# Mutating a minibinder against an Htaa domain-containing protein

The target is an Htaa domain-containing protein from Actinomycetes.

Target sequence: MTFLLWPVKSSLLRYVSALPDGALSVEDGAEADPEAGVFAFPGDPEDPSGRRFRGDLRLRAHGGMLFVRVARPALETVDGGGLALTVLAPGEGETEERLVLAHLAERARTDGAVLYDARLSEPGAALFGGYYRPGEELDPLEVRQD

Starting binder sequence: MKENFKVFKKIKKLAKRIKKHKDNPEAQKLLFIYALFKKEMKEFVENDVSEEDLELDLKEMKMFLKKQKEFLKEVEN

All structures and binding outcomes here are computed predictions, and none has been measured.

1. What do Q28R, F37Y and D57T do to the starting binder? Prediction: affinity stays about the same. On binder helix 2, residue 28 still only grazes target P34, and the ring at 37 still rests on target R14. Position 57, on helix 3, makes no lasting contact either way. Binder K67 gains a hydrogen bond to the backbone of target G22, but the starting design remains the current lead.

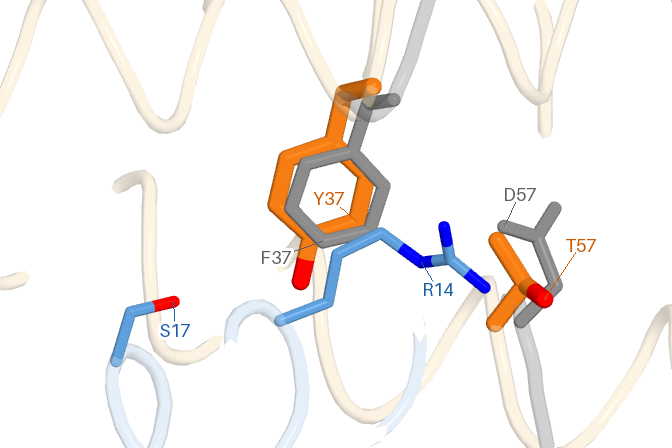
F37Y and D57T with target R14 and S17, showing old side chains in gray, new ones in orange and target residues in blue. Throughout, dashed lines are the polar contacts of just the one model drawn; only those that persist from model to model count as bonds in the text.

2. How does a candidate with Q28D, I33V and L36M fare? Prediction: it underperforms badly in silico. In the current lead, I33 lies against target L13 and S17, and L36 against target S10, L13, R14 and G37. Reshaping these helix 2 side chains may spoil a close hydrophobic fit, but the candidate cannot be placed reliably, and no single mutation can be blamed.

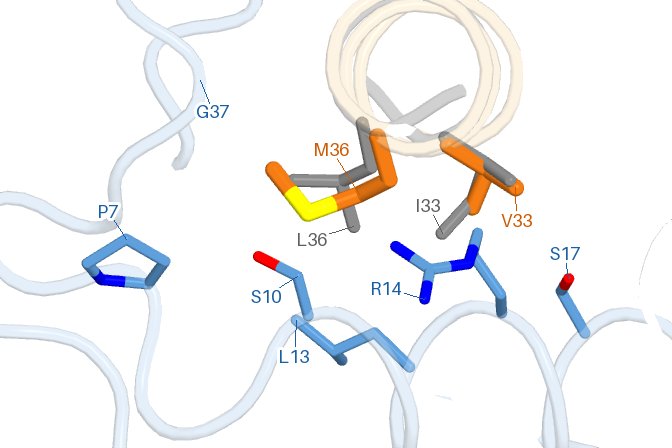
L36M and I33V with target S10, L13, R14 and S17.

3. What follows from K67I, on helix 3? Prediction: affinity falls sharply. The lysine donates hydrogen bonds to the backbone of target S17 and L19. An isoleucine side chain cannot do this, which may explain why no dependable binding arrangement emerges.

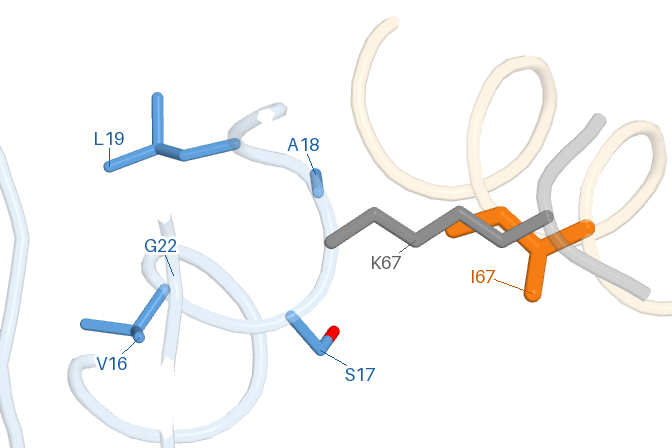
K67I with target S17, A18, L19 and G22.

4. What does F37Y do alone? Prediction: affinity is essentially unchanged. Either ring lies against target R14, so the added hydroxyl seems to matter little here.

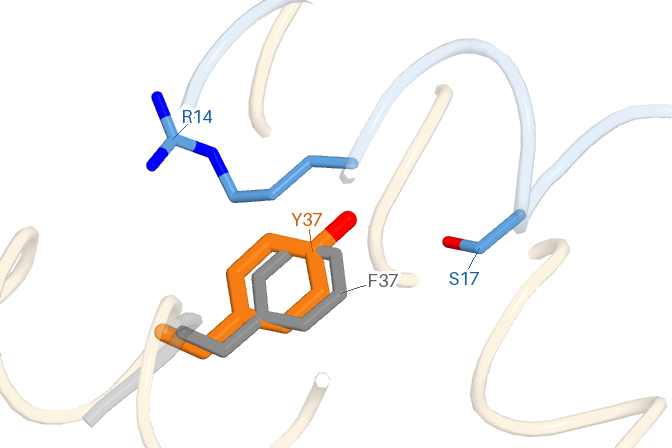
F37Y with target R14 and S17.

5. How does M63W affect binding? Prediction: the candidate binds far more weakly in silico. M63, on helix 3, meets target A18. The rigid tryptophan may be too bulky for that spot, though the modelled complex is too uncertain to show it.

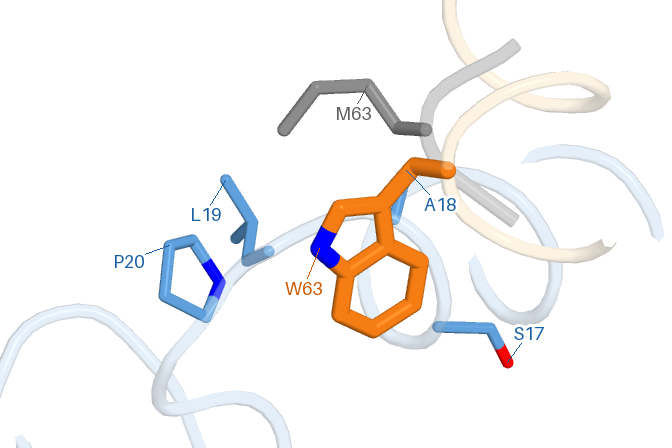
M63W with target S17, A18, L19 and P20.

6. What about L31R, A35G and K67Y together? Prediction: affinity decreases greatly, and the binder has no reliable placement. In the current lead, L31 and A35 only brush the target around P34. Tyrosine removes the lysine amine that bonds to the target backbone, and glycine may loosen helix 2, but their effects cannot be separated.

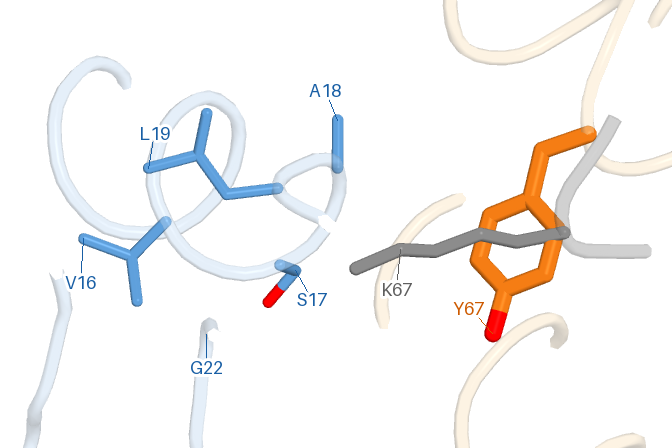
K67Y with target S17, A18, L19 and G22.

7. What comes of combining Q28R, F37Y and E40Q? Prediction: affinity rises, and this candidate becomes the current lead. On helix 2, the salt bridge from E40 to target R14 gives way to a hydrogen bond from Q40. Y37 still meets target R14 and R28 still grazes target P34, which binder F32 no longer contacts. E40Q is the only mutation not already seen in a neutral candidate, but it is not tested alone, so the gain belongs to the combination.

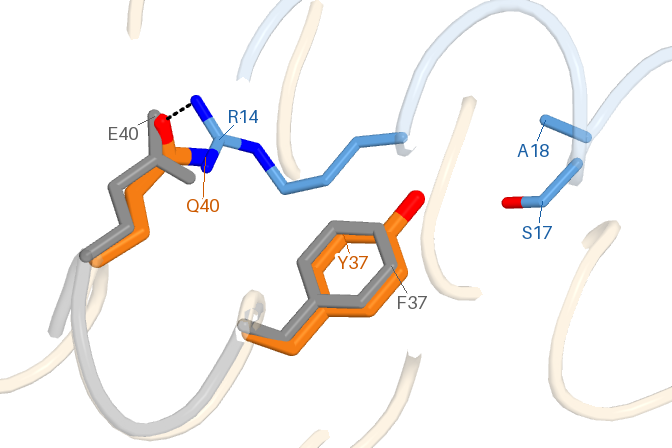
F37Y and E40Q with target R14, S17 and A18.

8. How does the current lead respond to Y37D? Prediction: affinity falls steeply, leaving no trustworthy model of the complex. Aspartate could in principle pair with target R14, but it lacks the broad ring that lies against that arginine. Packing surface appears to count for more than opposite charge here.

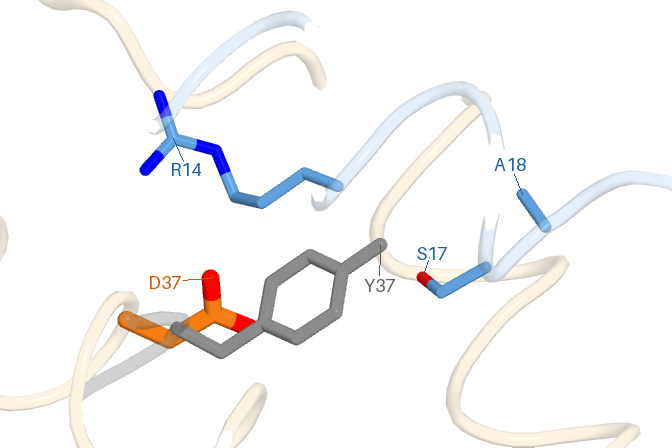
Y37D with target R14, S17 and A18.

9. What happens with R28Y, Y37K and Q40D? Prediction: this candidate underperforms by a wide margin in silico. Binder Y37 and Q40 both engage target R14. Lysine may repel it and aspartate may reach it poorly, but with combined mutations and an uncertain placement, the cause stays open.

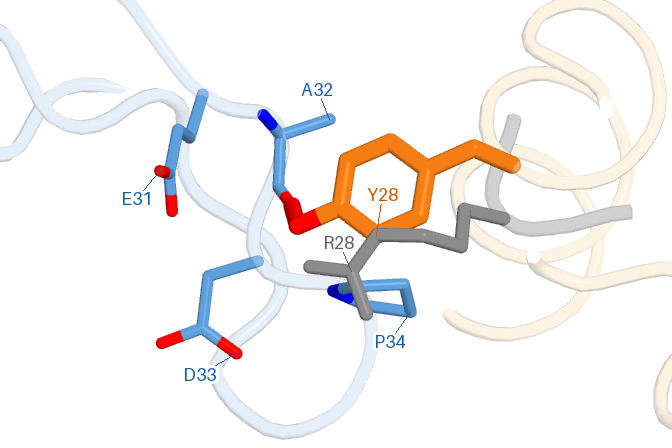
R28Y with target E31, A32, D33 and P34.

10. What is the effect of F32K, on helix 2? Prediction: affinity decreases sharply. The phenylalanine covers a largely nonpolar patch formed by target L13, A32, G37, V38 and F39. Burying a charge there is probably costly, although the candidate's own contacts cannot be established.

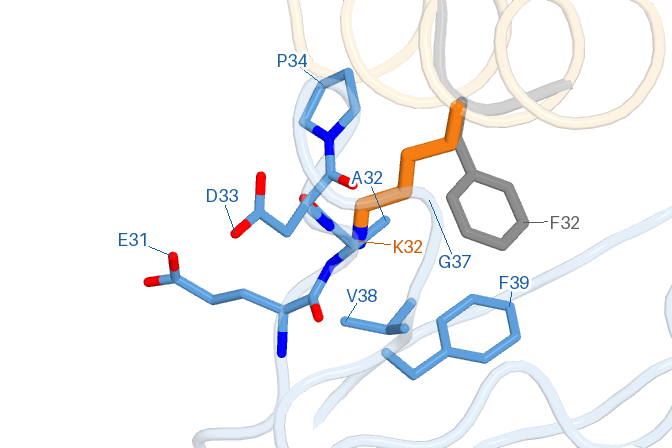
F32K laid onto the earlier design's pose, with target A32, G37, V38 and F39.

11. And F32Y? Prediction: the candidate binds much more weakly in silico. Tyrosine keeps the old contacts, adds target P34 and forms a hydrogen bond to the backbone of target G37. These contacts do not explain the loss, though stripping water from the hydroxyl might cost more than the new bond returns.

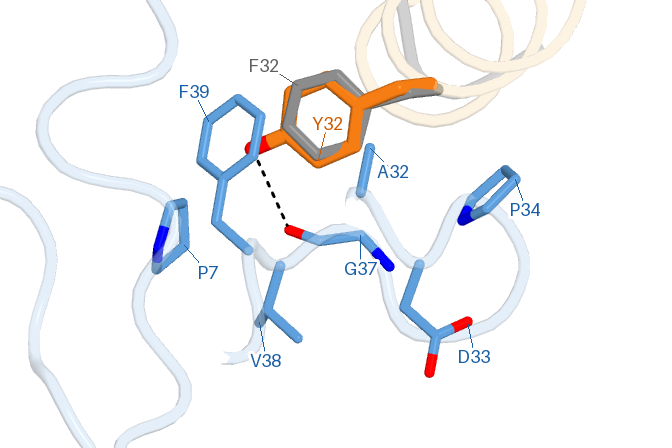
F32Y with target A32, P34, G37, V38 and F39.

12. And F32V? Prediction: affinity increases greatly, and the mutation joins the current lead. Valine gives up target L13 and V38, keeps A32, G37 and F39, and picks up D33 and P34. Binder K29 now reaches target V26, while binder K67 moves its packing from target S17 to P20. A compact nonpolar side chain may let the helix settle more snugly.

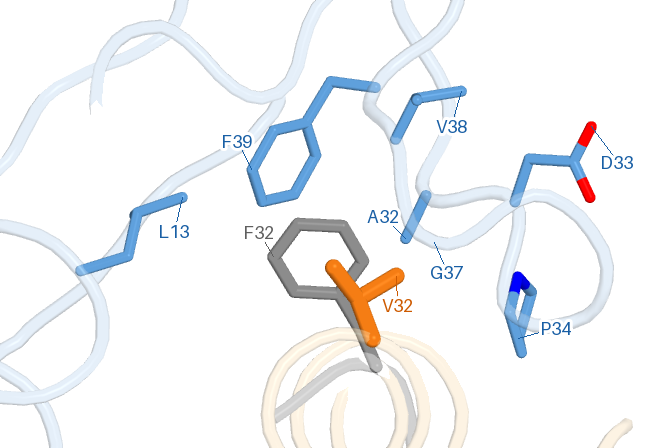
F32V with target A32, D33, P34, G37 and F39.

13. What does R28M do? Prediction: affinity falls. In the current lead, R28 now rests on target P34, whereas methionine meets target L24 and the binder shifts. Binder K29 trades its hydrogen bond to the backbone of target L24 for bonds to L19 and G22, and binder L31 leaves target P34. The shifted arrangement presumably fits less well.

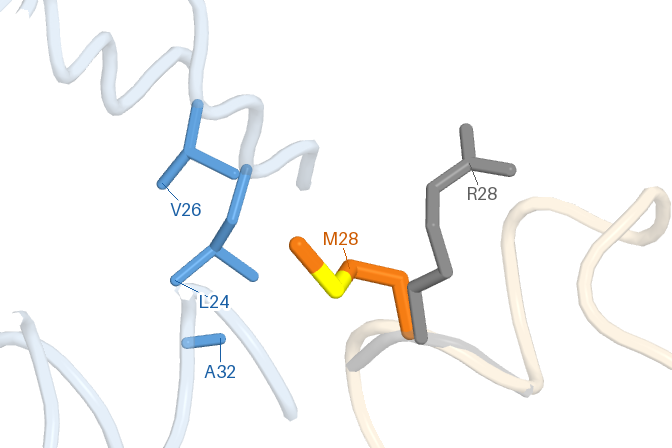
R28M with target L24, V26 and A32, the old binder laid onto the new pose.

14. How does E60L, on helix 3, compare? Prediction: it outperforms the current lead in silico and is carried forward. Glutamate contacts only target A18 at this stage, while leucine spans Y15 and A18, a surface that plausibly prefers a nonpolar partner. Binder Y37 also gains a hydrogen bond to the backbone of target R14.

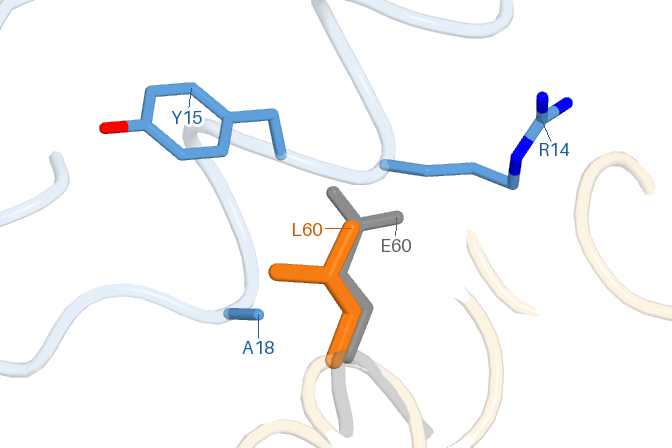
E60L with target R14, Y15 and A18.

15. What results from Q40N? Prediction: affinity holds roughly steady, and Q40 stays. The shorter amide still lies against target R14 and hydrogen-bonds to it, suggesting that either length serves.

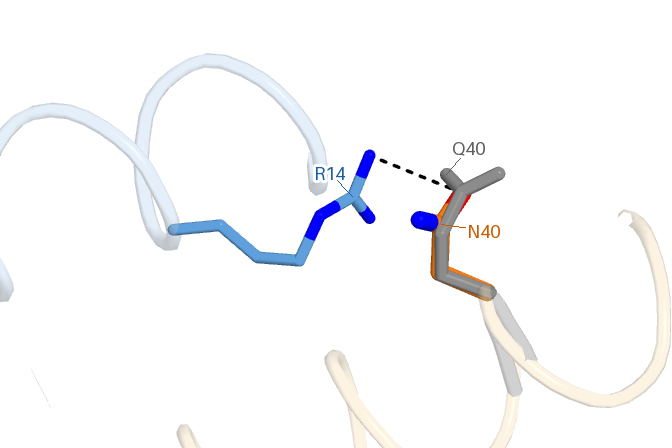
Q40N with target R14.

16. How do V32I, L60M and K67L fare together? Prediction: affinity falls a long way. Binder I32 gains target V38 but loses D33 and G37, while binder M60 keeps target Y15 and A18. L67 merely skims target S17, and the backbone hydrogen bonds are gone. The result echoes K67I, though any of these mutations could contribute.

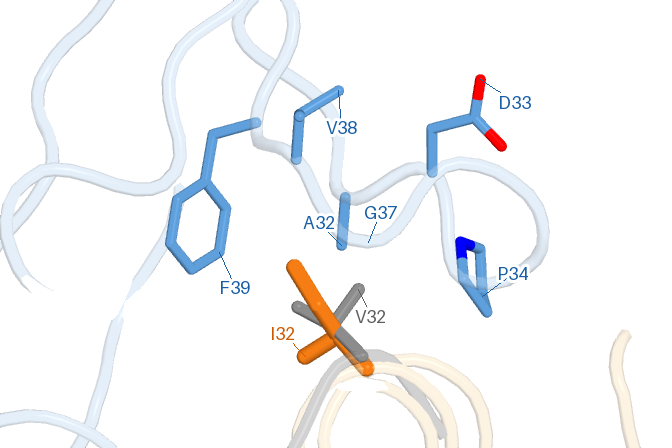
V32I with target A32, P34, V38 and F39.

17. What about L60V? Prediction: the candidate binds more weakly in silico. Valine keeps target Y15 but loses A18, probably because it is too short to span both. Binder K67 picks up contact with target A18, apparently without making up the difference.

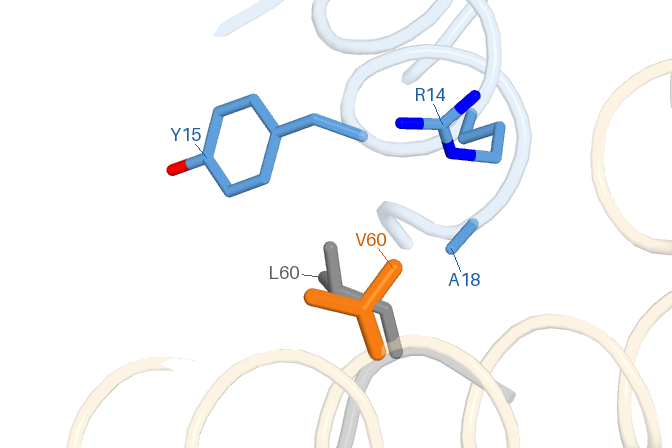
L60V with target R14, Y15 and A18.

18. What follows from M63I? Prediction: affinity decreases steeply. Methionine now lies across target A18 and L19, while isoleucine reaches only A18. Binder V32 also loses target D33, and binder Y37 loses its bond to the backbone of target R14. As with M63W, a less flexible side chain seems to fit poorly.

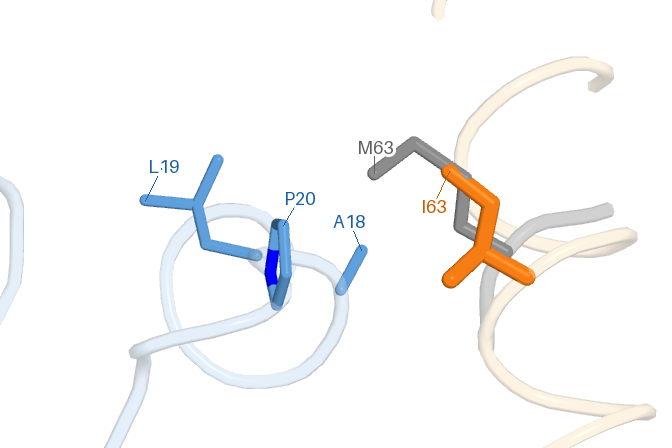
M63I with target A18, L19 and P20.

19. What does the reversal R28Q do? Prediction: affinity is about level, so the current lead keeps R28. Both side chains rest on target P34, which suggests that the positive charge is dispensable.

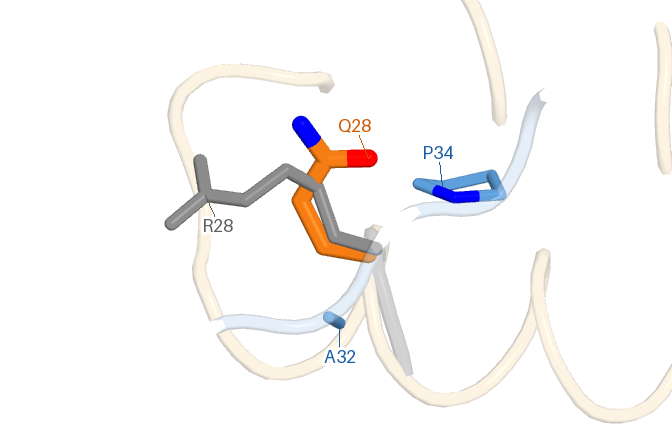
R28Q with target A32 and P34.

The best design overall is candidate 14, which carries Q28R, F32V, F37Y, E40Q and E60L. It is predicted to bind far more tightly than the starting binder, and its interface is modelled with confidence.

Final binder sequence: MKENFKVFKKIKKLAKRIKKHKDNPEARKLLVIYALYKKQMKEFVENDVSEEDLELDLKLMKMFLKKQKEFLKEVEN

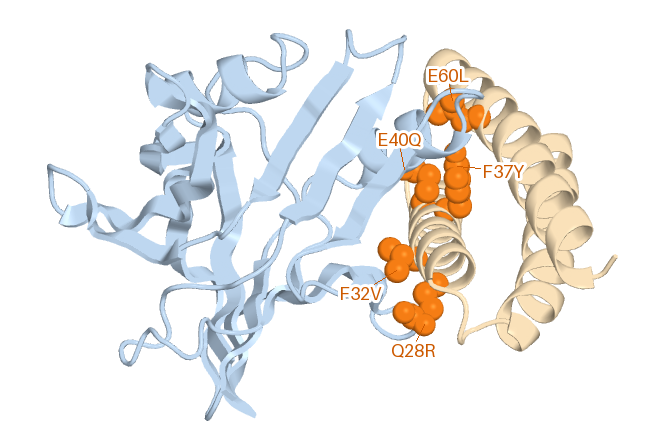
The whole final complex, with the target in pale blue, the binder in pale orange and side chains that differ from the start as orange spheres.

Against this target, the predictions favor closely fitted nonpolar side chains on helices 2 and 3, supported by hydrogen bonds to the target backbone. On helix 2, they favor a compact valine at 32 against target A32, P34 and F39, with binder I33 and L36 covering target L13. Target R14 is best served by an aromatic ring at binder position 37 and, in the best candidates, a neutral amide at 40. Position 28 accepts arginine or glutamine beside target P34, while binder K29 bonds to the backbone of target L24.

On helix 3, the predictions favor leucine at 60 to span target Y15 and A18, flexible methionine at 63 over target A18 and L19, and lysine at 67 to bond with the backbone of target S17 and L19.

They argue against methionine at 28, lysine or tyrosine at 32, aspartate at 37, valine at 60, and tryptophan or isoleucine at 63. Every candidate that replaces binder K67 is predicted to bind far more weakly.